Q: What is the starting design, and how does it sit on its target?

A: It is a nanobody against an isochorismatase from Hyphomicrobiales, possibly just one domain of that protein. Every structure and outcome here is computed, and none is measured.

Target: MNTQPCPSATAPVSKEALRAQVRRFLDDDPADDDNLMDFGLNSIAAMQLVAEWKAARLDVNFVEFARCPTLDALWDLLKRKSMGDA

Starting nanobody: EVQLVESGGGLVQPGGSLRLSCAASGGTSSRSAMGWFRQAPGKEREFVAAINTRSGNTAYADSVKGRFTISADNSKNTAYLQMNSLKPEDTAVYYCAKERAFLEFDWGQGTLVTVSS

Structure prediction before any mutation:
């Protein structure tokens, strides 16, 4: 509920927030190690997610996304991007 | 292999409108996503808008929501980008993209859009 348009509205601050962002595009609830494409994630959804993350200064490209087909892998990628942020 | 031909770029004043077209030919991919990316001088190519031509689902970059509208005409294998309320920041080369596989695209040659008074 408290998702002000401010500072990191499009950047997930937790794995739970990432799950919610991705869930918008899925047919069902995946386990953290399920392949998201099997749950309905398509290229349009992936492009939208990457665009939201780039707007929040998380520089994820499509090649990196495509190599991370699970919530676990995406969360690790995003943590690495945010921790490496100077 | 698909061929993509963009058209509709040009010079326009701030607040003006342009419509870009991208005609696809030569491909046999069952993938339905087409879209637009743009690249300003000295910047990375960035996503603008995409449409699944079968379902009609769309996605937009935050910077263009409410101003740009993507659509498709399946009888012509063509996607359109209606760009309204243009700003100098929208100046870029606009590239059409057609999905070949998950997050893999074939690219057009680009069409220049310049927004300047």

Numbering runs sequentially along each chain, without an antibody scheme. The nanobody covers a mostly helical patch. In its CDR3, Phe102 and Leu103 lie against the target around Ser43, Ala46, Phe65 and Ala66, and Glu99 hydrogen-bonds to Ser43. Its Phe37, Phe47, Ala50 and Phe105 surround the target's Met47. Mutations are always in the nanobody, and each round is compared with the parent, the best design so far.

Q: The first round makes A50L, F102S and L103M. Ala50 touches target Met47, while Phe102 and Leu103 cover target Ser43, Ala46, Phe65 and Ala66. Which way does predicted affinity move?

A: Sharply downward, with no reliable pose. Replacing a broad ring with a small polar serine probably sacrifices packing, though any of the three mutations could contribute.

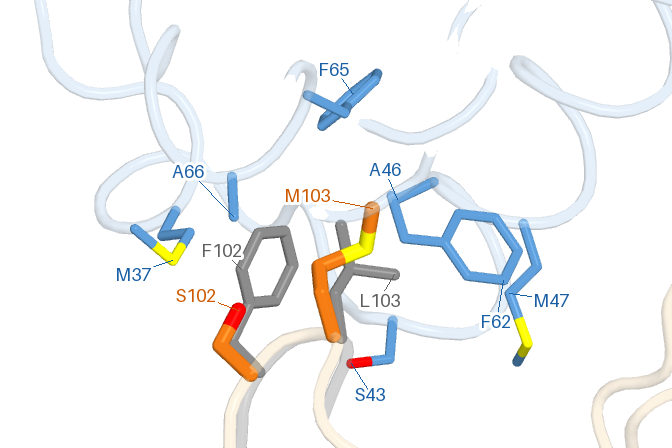
L103M and F102S overlaid on the parent's pose near target Ser43, Phe62 and Phe65, with old side chains gray, new ones orange and target residues blue. Here and below, any dashes link polar atoms that lie close in one sampled model; the description keeps to bonds found in a majority of the models.

Q: Next come A50I and N57S in CDR2, where Ala50 meets target Met47 and Asn57 grazes target Ile44. Does the variant gain or lose predicted affinity?

A: It gains and becomes the parent. Ile50 reaches both Ile44 and Met47, while Ser57 still only grazes Ile44. The nanobody's Asn52 also settles against Ile44, as its Ala33 pulls away. Added hydrophobic contact may help, but neither mutation is tested alone.

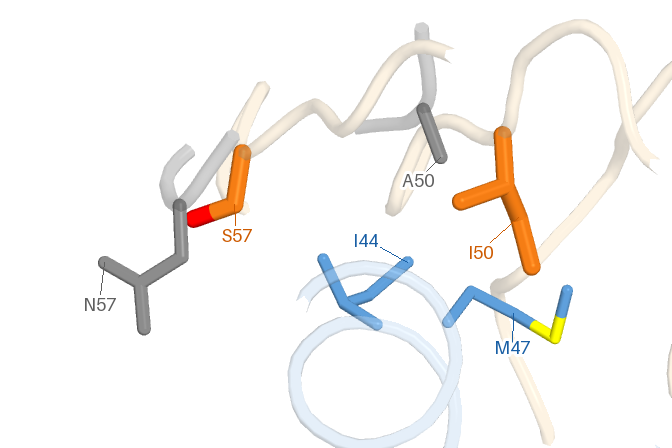
A50I and N57S beside target Ile44 and Met47.

Q: Ile51 brushes target Ile44, and Glu99 hydrogen-bonds to target Ser43. Is modelled binding tighter or looser after I51M and E99L?

A: Much looser, and the placement becomes uncertain. Leucine's side chain cannot accept a hydrogen bond from serine, a plausible cause, though Met51 may share the blame.

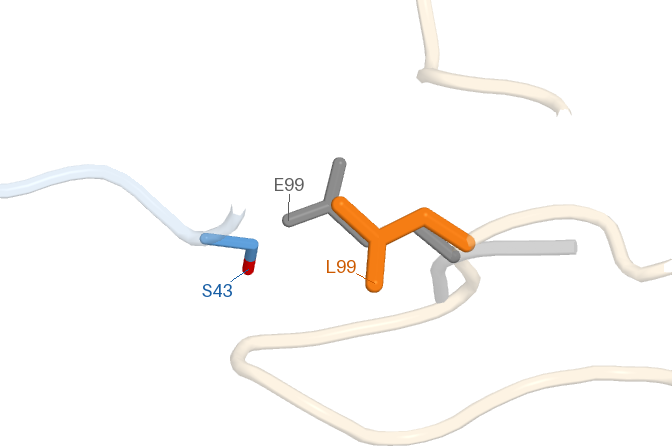
E99L beside target Ser43.

Q: Ala33 now hardly reaches target Ile44, and Phe102 rests on target Met37, Leu41, Asn42, Ser43, Ala46 and Phe65. Where do A33W and F102Y send predicted affinity?

A: Far downward, without a dependable pose. Tryptophan may be too large for position 33, or tyrosine's hydroxyl may be buried without a partner.

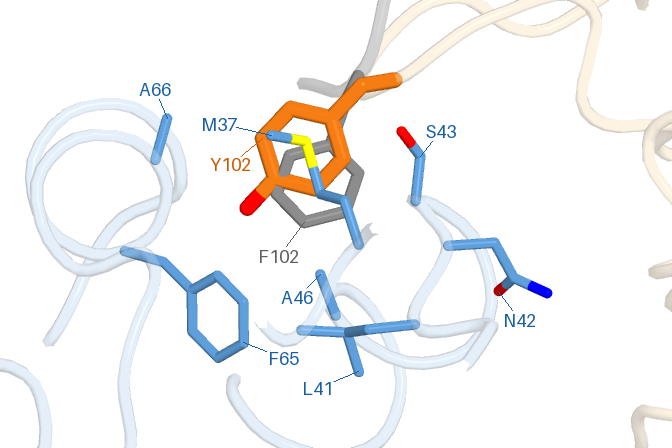
F102Y among target Met37, Leu41, Ser43 and Phe65.

Q: Ala59 sits against target Gln48, and Phe105 against target Phe62. Do A59Q and F105I bring a predicted gain or loss?

A: A large loss, and the model finds no convincing arrangement. Glutamine may crowd a close approach, while isoleucine gives up contact between aromatic rings.

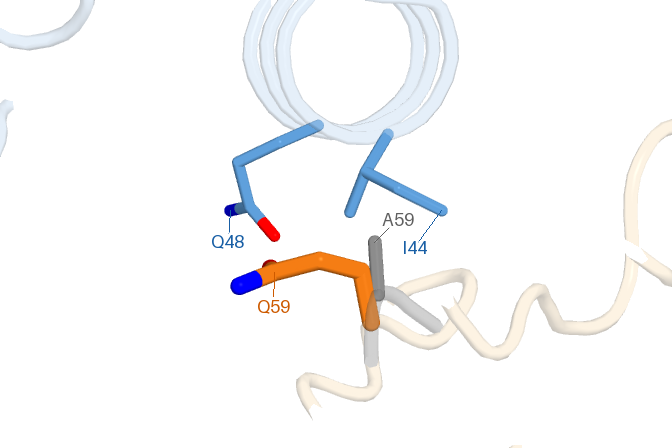
A59Q overlaid on the parent's pose near target Ile44 and Gln48.

Q: Ile50 contacts target Ile44 and Met47, and Asn52 contacts that same Ile44. Is binding expected to tighten or loosen with I50A and N52D?

A: Neither, really, so the parent stays. Ala50 keeps only Met47, and Asp52 still meets Ile44. The nanobody's Ala33 and Phe105 regain Ile44 and Met47 respectively, so neighbors may be compensating for the smaller side chain.

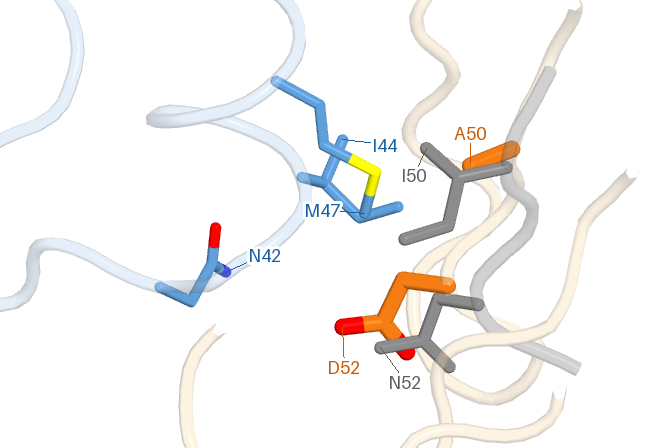
I50A and N52D near target Asn42, Ile44 and Met47.

Q: What about S57Q, L103F and F105V? Ser57 skims target Ile44, and Phe105 touches target Phe62. Leu103 nestles among target Ala46, Met47, Phe62, Phe65 and Ala66, its backbone hydrogen-bonded to Ser43. Which way does computed affinity go?

A: Steeply downward, with no trustworthy pose. A rigid ring may not fit leucine's space, and valine may fall short of Phe62, but the effects cannot be separated.

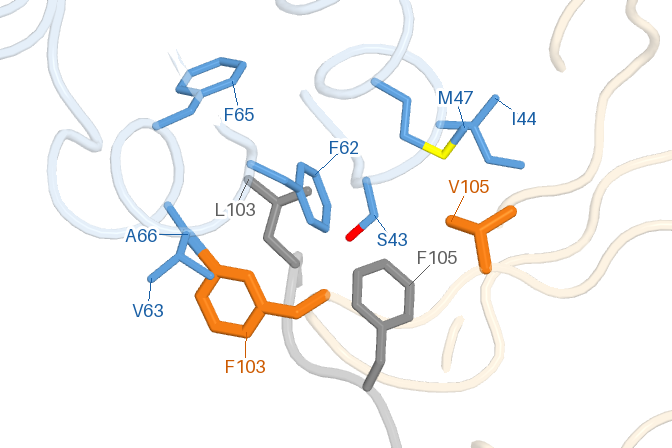
L103F and F105V near target Met47, Phe62 and Phe65.

Q: The next round makes A33V and F102W. Ala33 lies at the edge of target Ile44, and Phe102 spans the target from Met37 and Leu41 to Phe65. Is affinity predicted to rise or fall?

A: It rises, and both mutations carry forward. Val33 meets target Ser43, and Trp102 keeps the old ring's contacts while adding Ala66. Leu103 loses its backbone hydrogen bond and its contact with target Phe62 and Phe65. The extra hydrophobic surface perhaps outweighs that, though the credit could belong to either mutation.

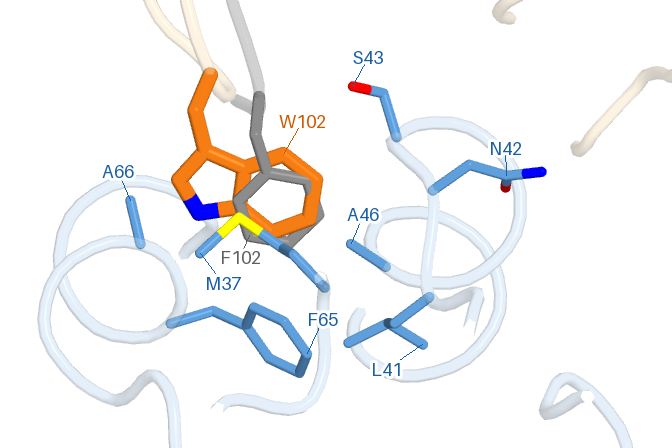
F102W among target Met37, Leu41, Phe65 and Ala66.

Q: Ala59 touches target Gln48, and Trp102 covers the patch from target Met37 to Ala66. Tighter or looser in the model after A59G and W102F?

A: Much looser. Gly59 only skims target Ile44 and Gln48, and Phe102 lets go of Ala66. Leu103 recovers its hydrogen bond, but the nanobody's Val33, Phe47 and Asn52 all lose contacts, while Ile50 now presses on target Ser43. The binder seems to settle into a poorer fit.

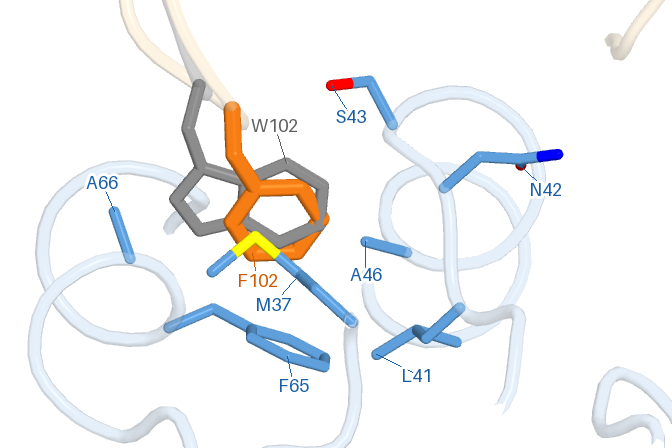
W102F near target Met37, Phe65 and Ala66.

Q: Asn52 leans on target Ile44, and Trp102 still covers that broad patch. In which direction do N52G and W102T take predicted affinity?

A: Far downward. Gly52 scarcely reaches Ile44, and Thr102 keeps only target Met37 and Asn42. Threonine is probably too small to cover what a ring does, echoing the round with serine there.

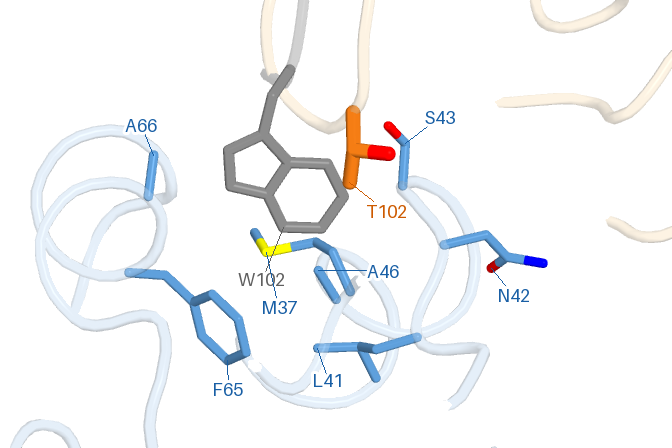
W102T near target Met37, Asn42 and Phe65.

Q: Ile51 is marginally in touch with target Ile44, and Leu103 contacts target Ser43, Ala46, Met47 and Ala66. Do I51M and L103R gain or lose predicted affinity?

A: They lose heavily, leaving the pose unresolved. Arginine would bring a charge into a largely nonpolar site, which is usually costly. However, I51M also appears in an earlier loss and remains a suspect.

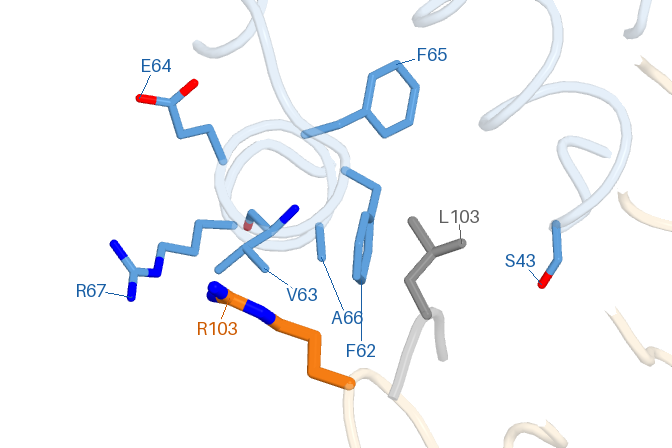
L103R overlaid on the parent's pose near target Phe62, Phe65 and Ala66.

Q: Thr58 lightly touches target Ile44 and Gln48, and Phe105 rests on target Phe62. Is the complex modelled as tighter or looser with T58A and F105T?

A: Far looser, with no credible placement. Thr58 makes little contact, so replacing the aromatic ring with a small polar group seems the likelier cause.

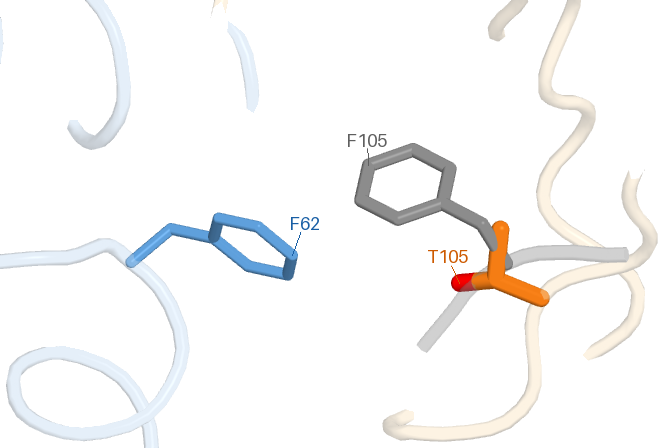
F105T overlaid on the parent's pose beside target Phe62.

Q: Now I50A, A59G and W102F come together. Ile50 touches target Ile44 and Met47, Ala59 touches Gln48, and Trp102 reaches from Met37 to Ala66. Where does predicted affinity move?

A: Upward, making this the parent. Ala50 holds both Ile44 and Met47, Gly59 grazes Ile44 and Gln48, and Phe102 touches Met37, Ser43 and Ala66. Val33 shifts onto target Ile44, and the nanobody's framework Glu44 forms a salt bridge with target Lys54, although it also nears the like-charged Asp59.

Only I50A separates this from the much weaker A59G and W102F variant, so alanine makes the difference in this setting. It may leave room for a better seating. Its roughly neutral showing alongside N52D suggests that the benefit depends on its neighbors.

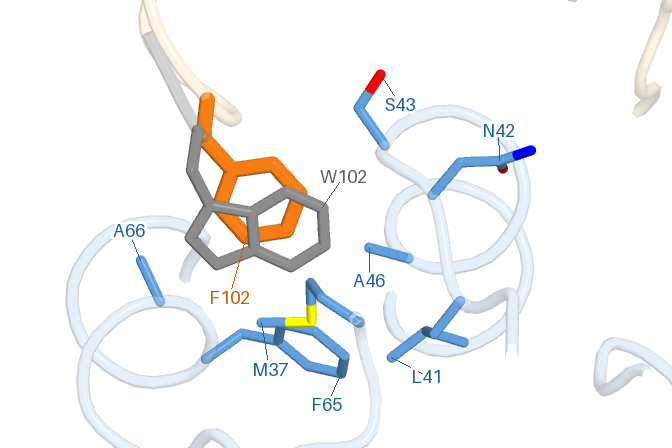
W102F near target Met37, Ser43 and Ala66.

Q: Gly59 skims target Gln48, Leu103 contacts target Ser43, Ala46, Phe62 and Phe65, and Phe105 bridges target Met47 and Phe62. Is a gain or loss predicted for G59A, L103F and F105L?

A: A large loss, and no pose stands out. Exchanging leucine and phenylalanine preserves their combined bulk, which hints that shape matters at each site, although the methyl restored at 59 could also interfere.

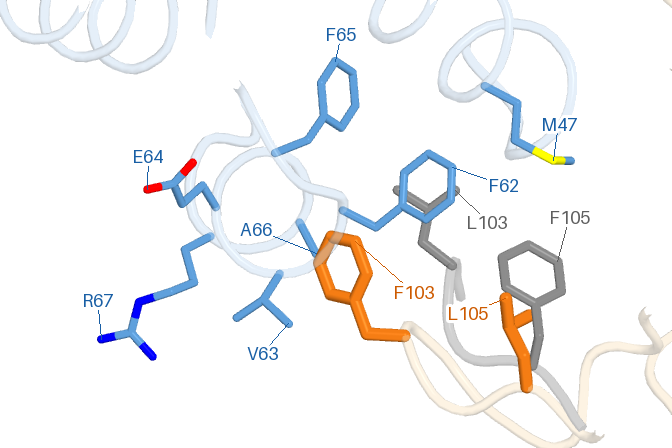
L103F and F105L overlaid on the parent's pose near target Met47, Phe62 and Phe65.

Q: Asn52 now just brushes target Ile44, and Glu99 hydrogen-bonds to target Ser43. Tighter or looser predicted binding after N52D and E99P?

A: Much looser. Asp52 remains peripheral, while Pro99 makes no hydrogen bond, and both Phe102 and Leu103 slip off Ser43. Since N52D appears in a neutral round, proline is the stronger suspect, removing a polar anchor and perhaps reshaping the loop.

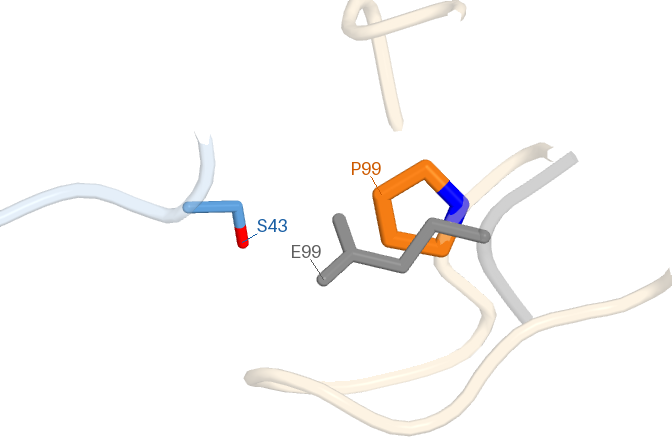
E99P beside target Ser43.

Q: Val33 contacts target Ile44, and Phe105 contacts target Met47 and Phe62. Which way does computed affinity shift with V33I and F105W?

A: Strongly downward. Ile33 keeps Ile44, but Trp105 trades Phe62 for target Ser43. The nanobody's Ala50 loses target Met47, and its Phe47 loses target Ala51. Despite new CDR3 contacts, the added bulk may push the framework side away.

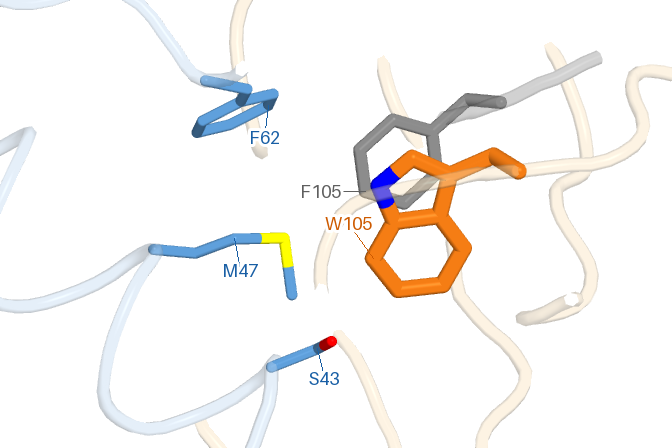
F105W near target Ser43, Met47 and Phe62.

Q: Gly59 lies just within reach of target Ile44 and Gln48, and Phe105 against target Met47 and Phe62. Do G59P and F105E raise or lower predicted affinity?

A: They lower it greatly, and the pose is no longer reliable. Glutamate puts a charge against hydrophobic partners, and proline may distort the strand at 59.

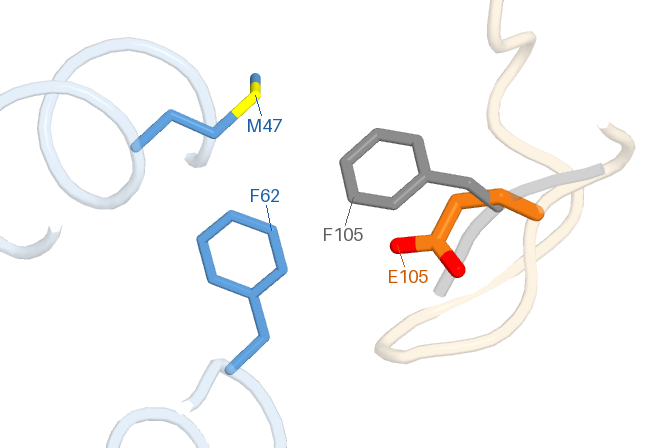
F105E overlaid on the parent's pose near target Met47 and Phe62.

Q: Which design is best overall?

A: The one from the I50A, A59G and W102F round. It is predicted to bind far better than the start, with a confidently modelled interface. Positions 50 and 102 have reverted, so its net mutations are A33V, N57S and A59G.

Final nanobody: EVQLVESGGGLVQPGGSLRLSCAASGGTSSRSVMGWFRQAPGKEREFVAAINTRSGSTGYADSVKGRFTISADNSKNTAYLQMNSLKPEDTAVYYCAKERAFLEFDWGQGTLVTVSS

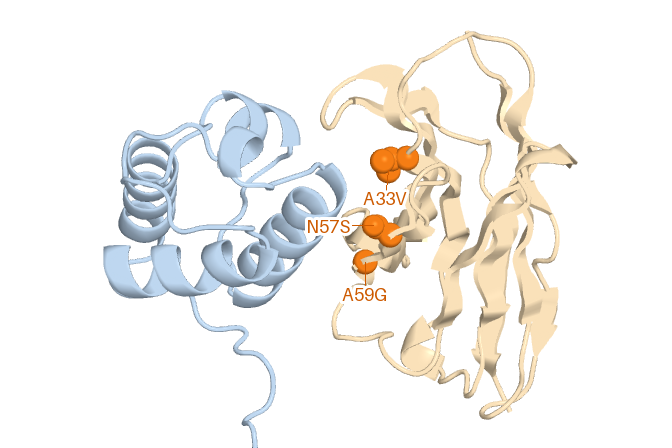
The whole final complex, with the target pale blue, the nanobody pale orange and side chains that differ from the start as orange spheres.

Q: What does this target want from a binder?

A: The predictions favor close hydrophobic coverage of the target's Ile44, Met47, Phe62 and Phe65, with a hydrogen bond to its Ser43. In the nanobody, that means glutamate at 99, phenylalanine or tryptophan at 102 depending on the neighbors, leucine at 103 and phenylalanine at 105. Compact Val33, Ala50 and Gly59 work well together, with Ser57 alongside.

The nanobody's framework contributes too, although these positions are never varied. Its Phe37 and Phe47 flank target Met47, its Glu44 pairs with target Lys54, and its Tyr60 backbone hydrogen-bonds to target Gln48.

The predictions disfavor small polar residues at 102, charge or altered shape at 103 and 105, loss of Glu99, and bulk at 33 or 59. Because the mutations always come in groups, these preferences are inferences from recurring patterns.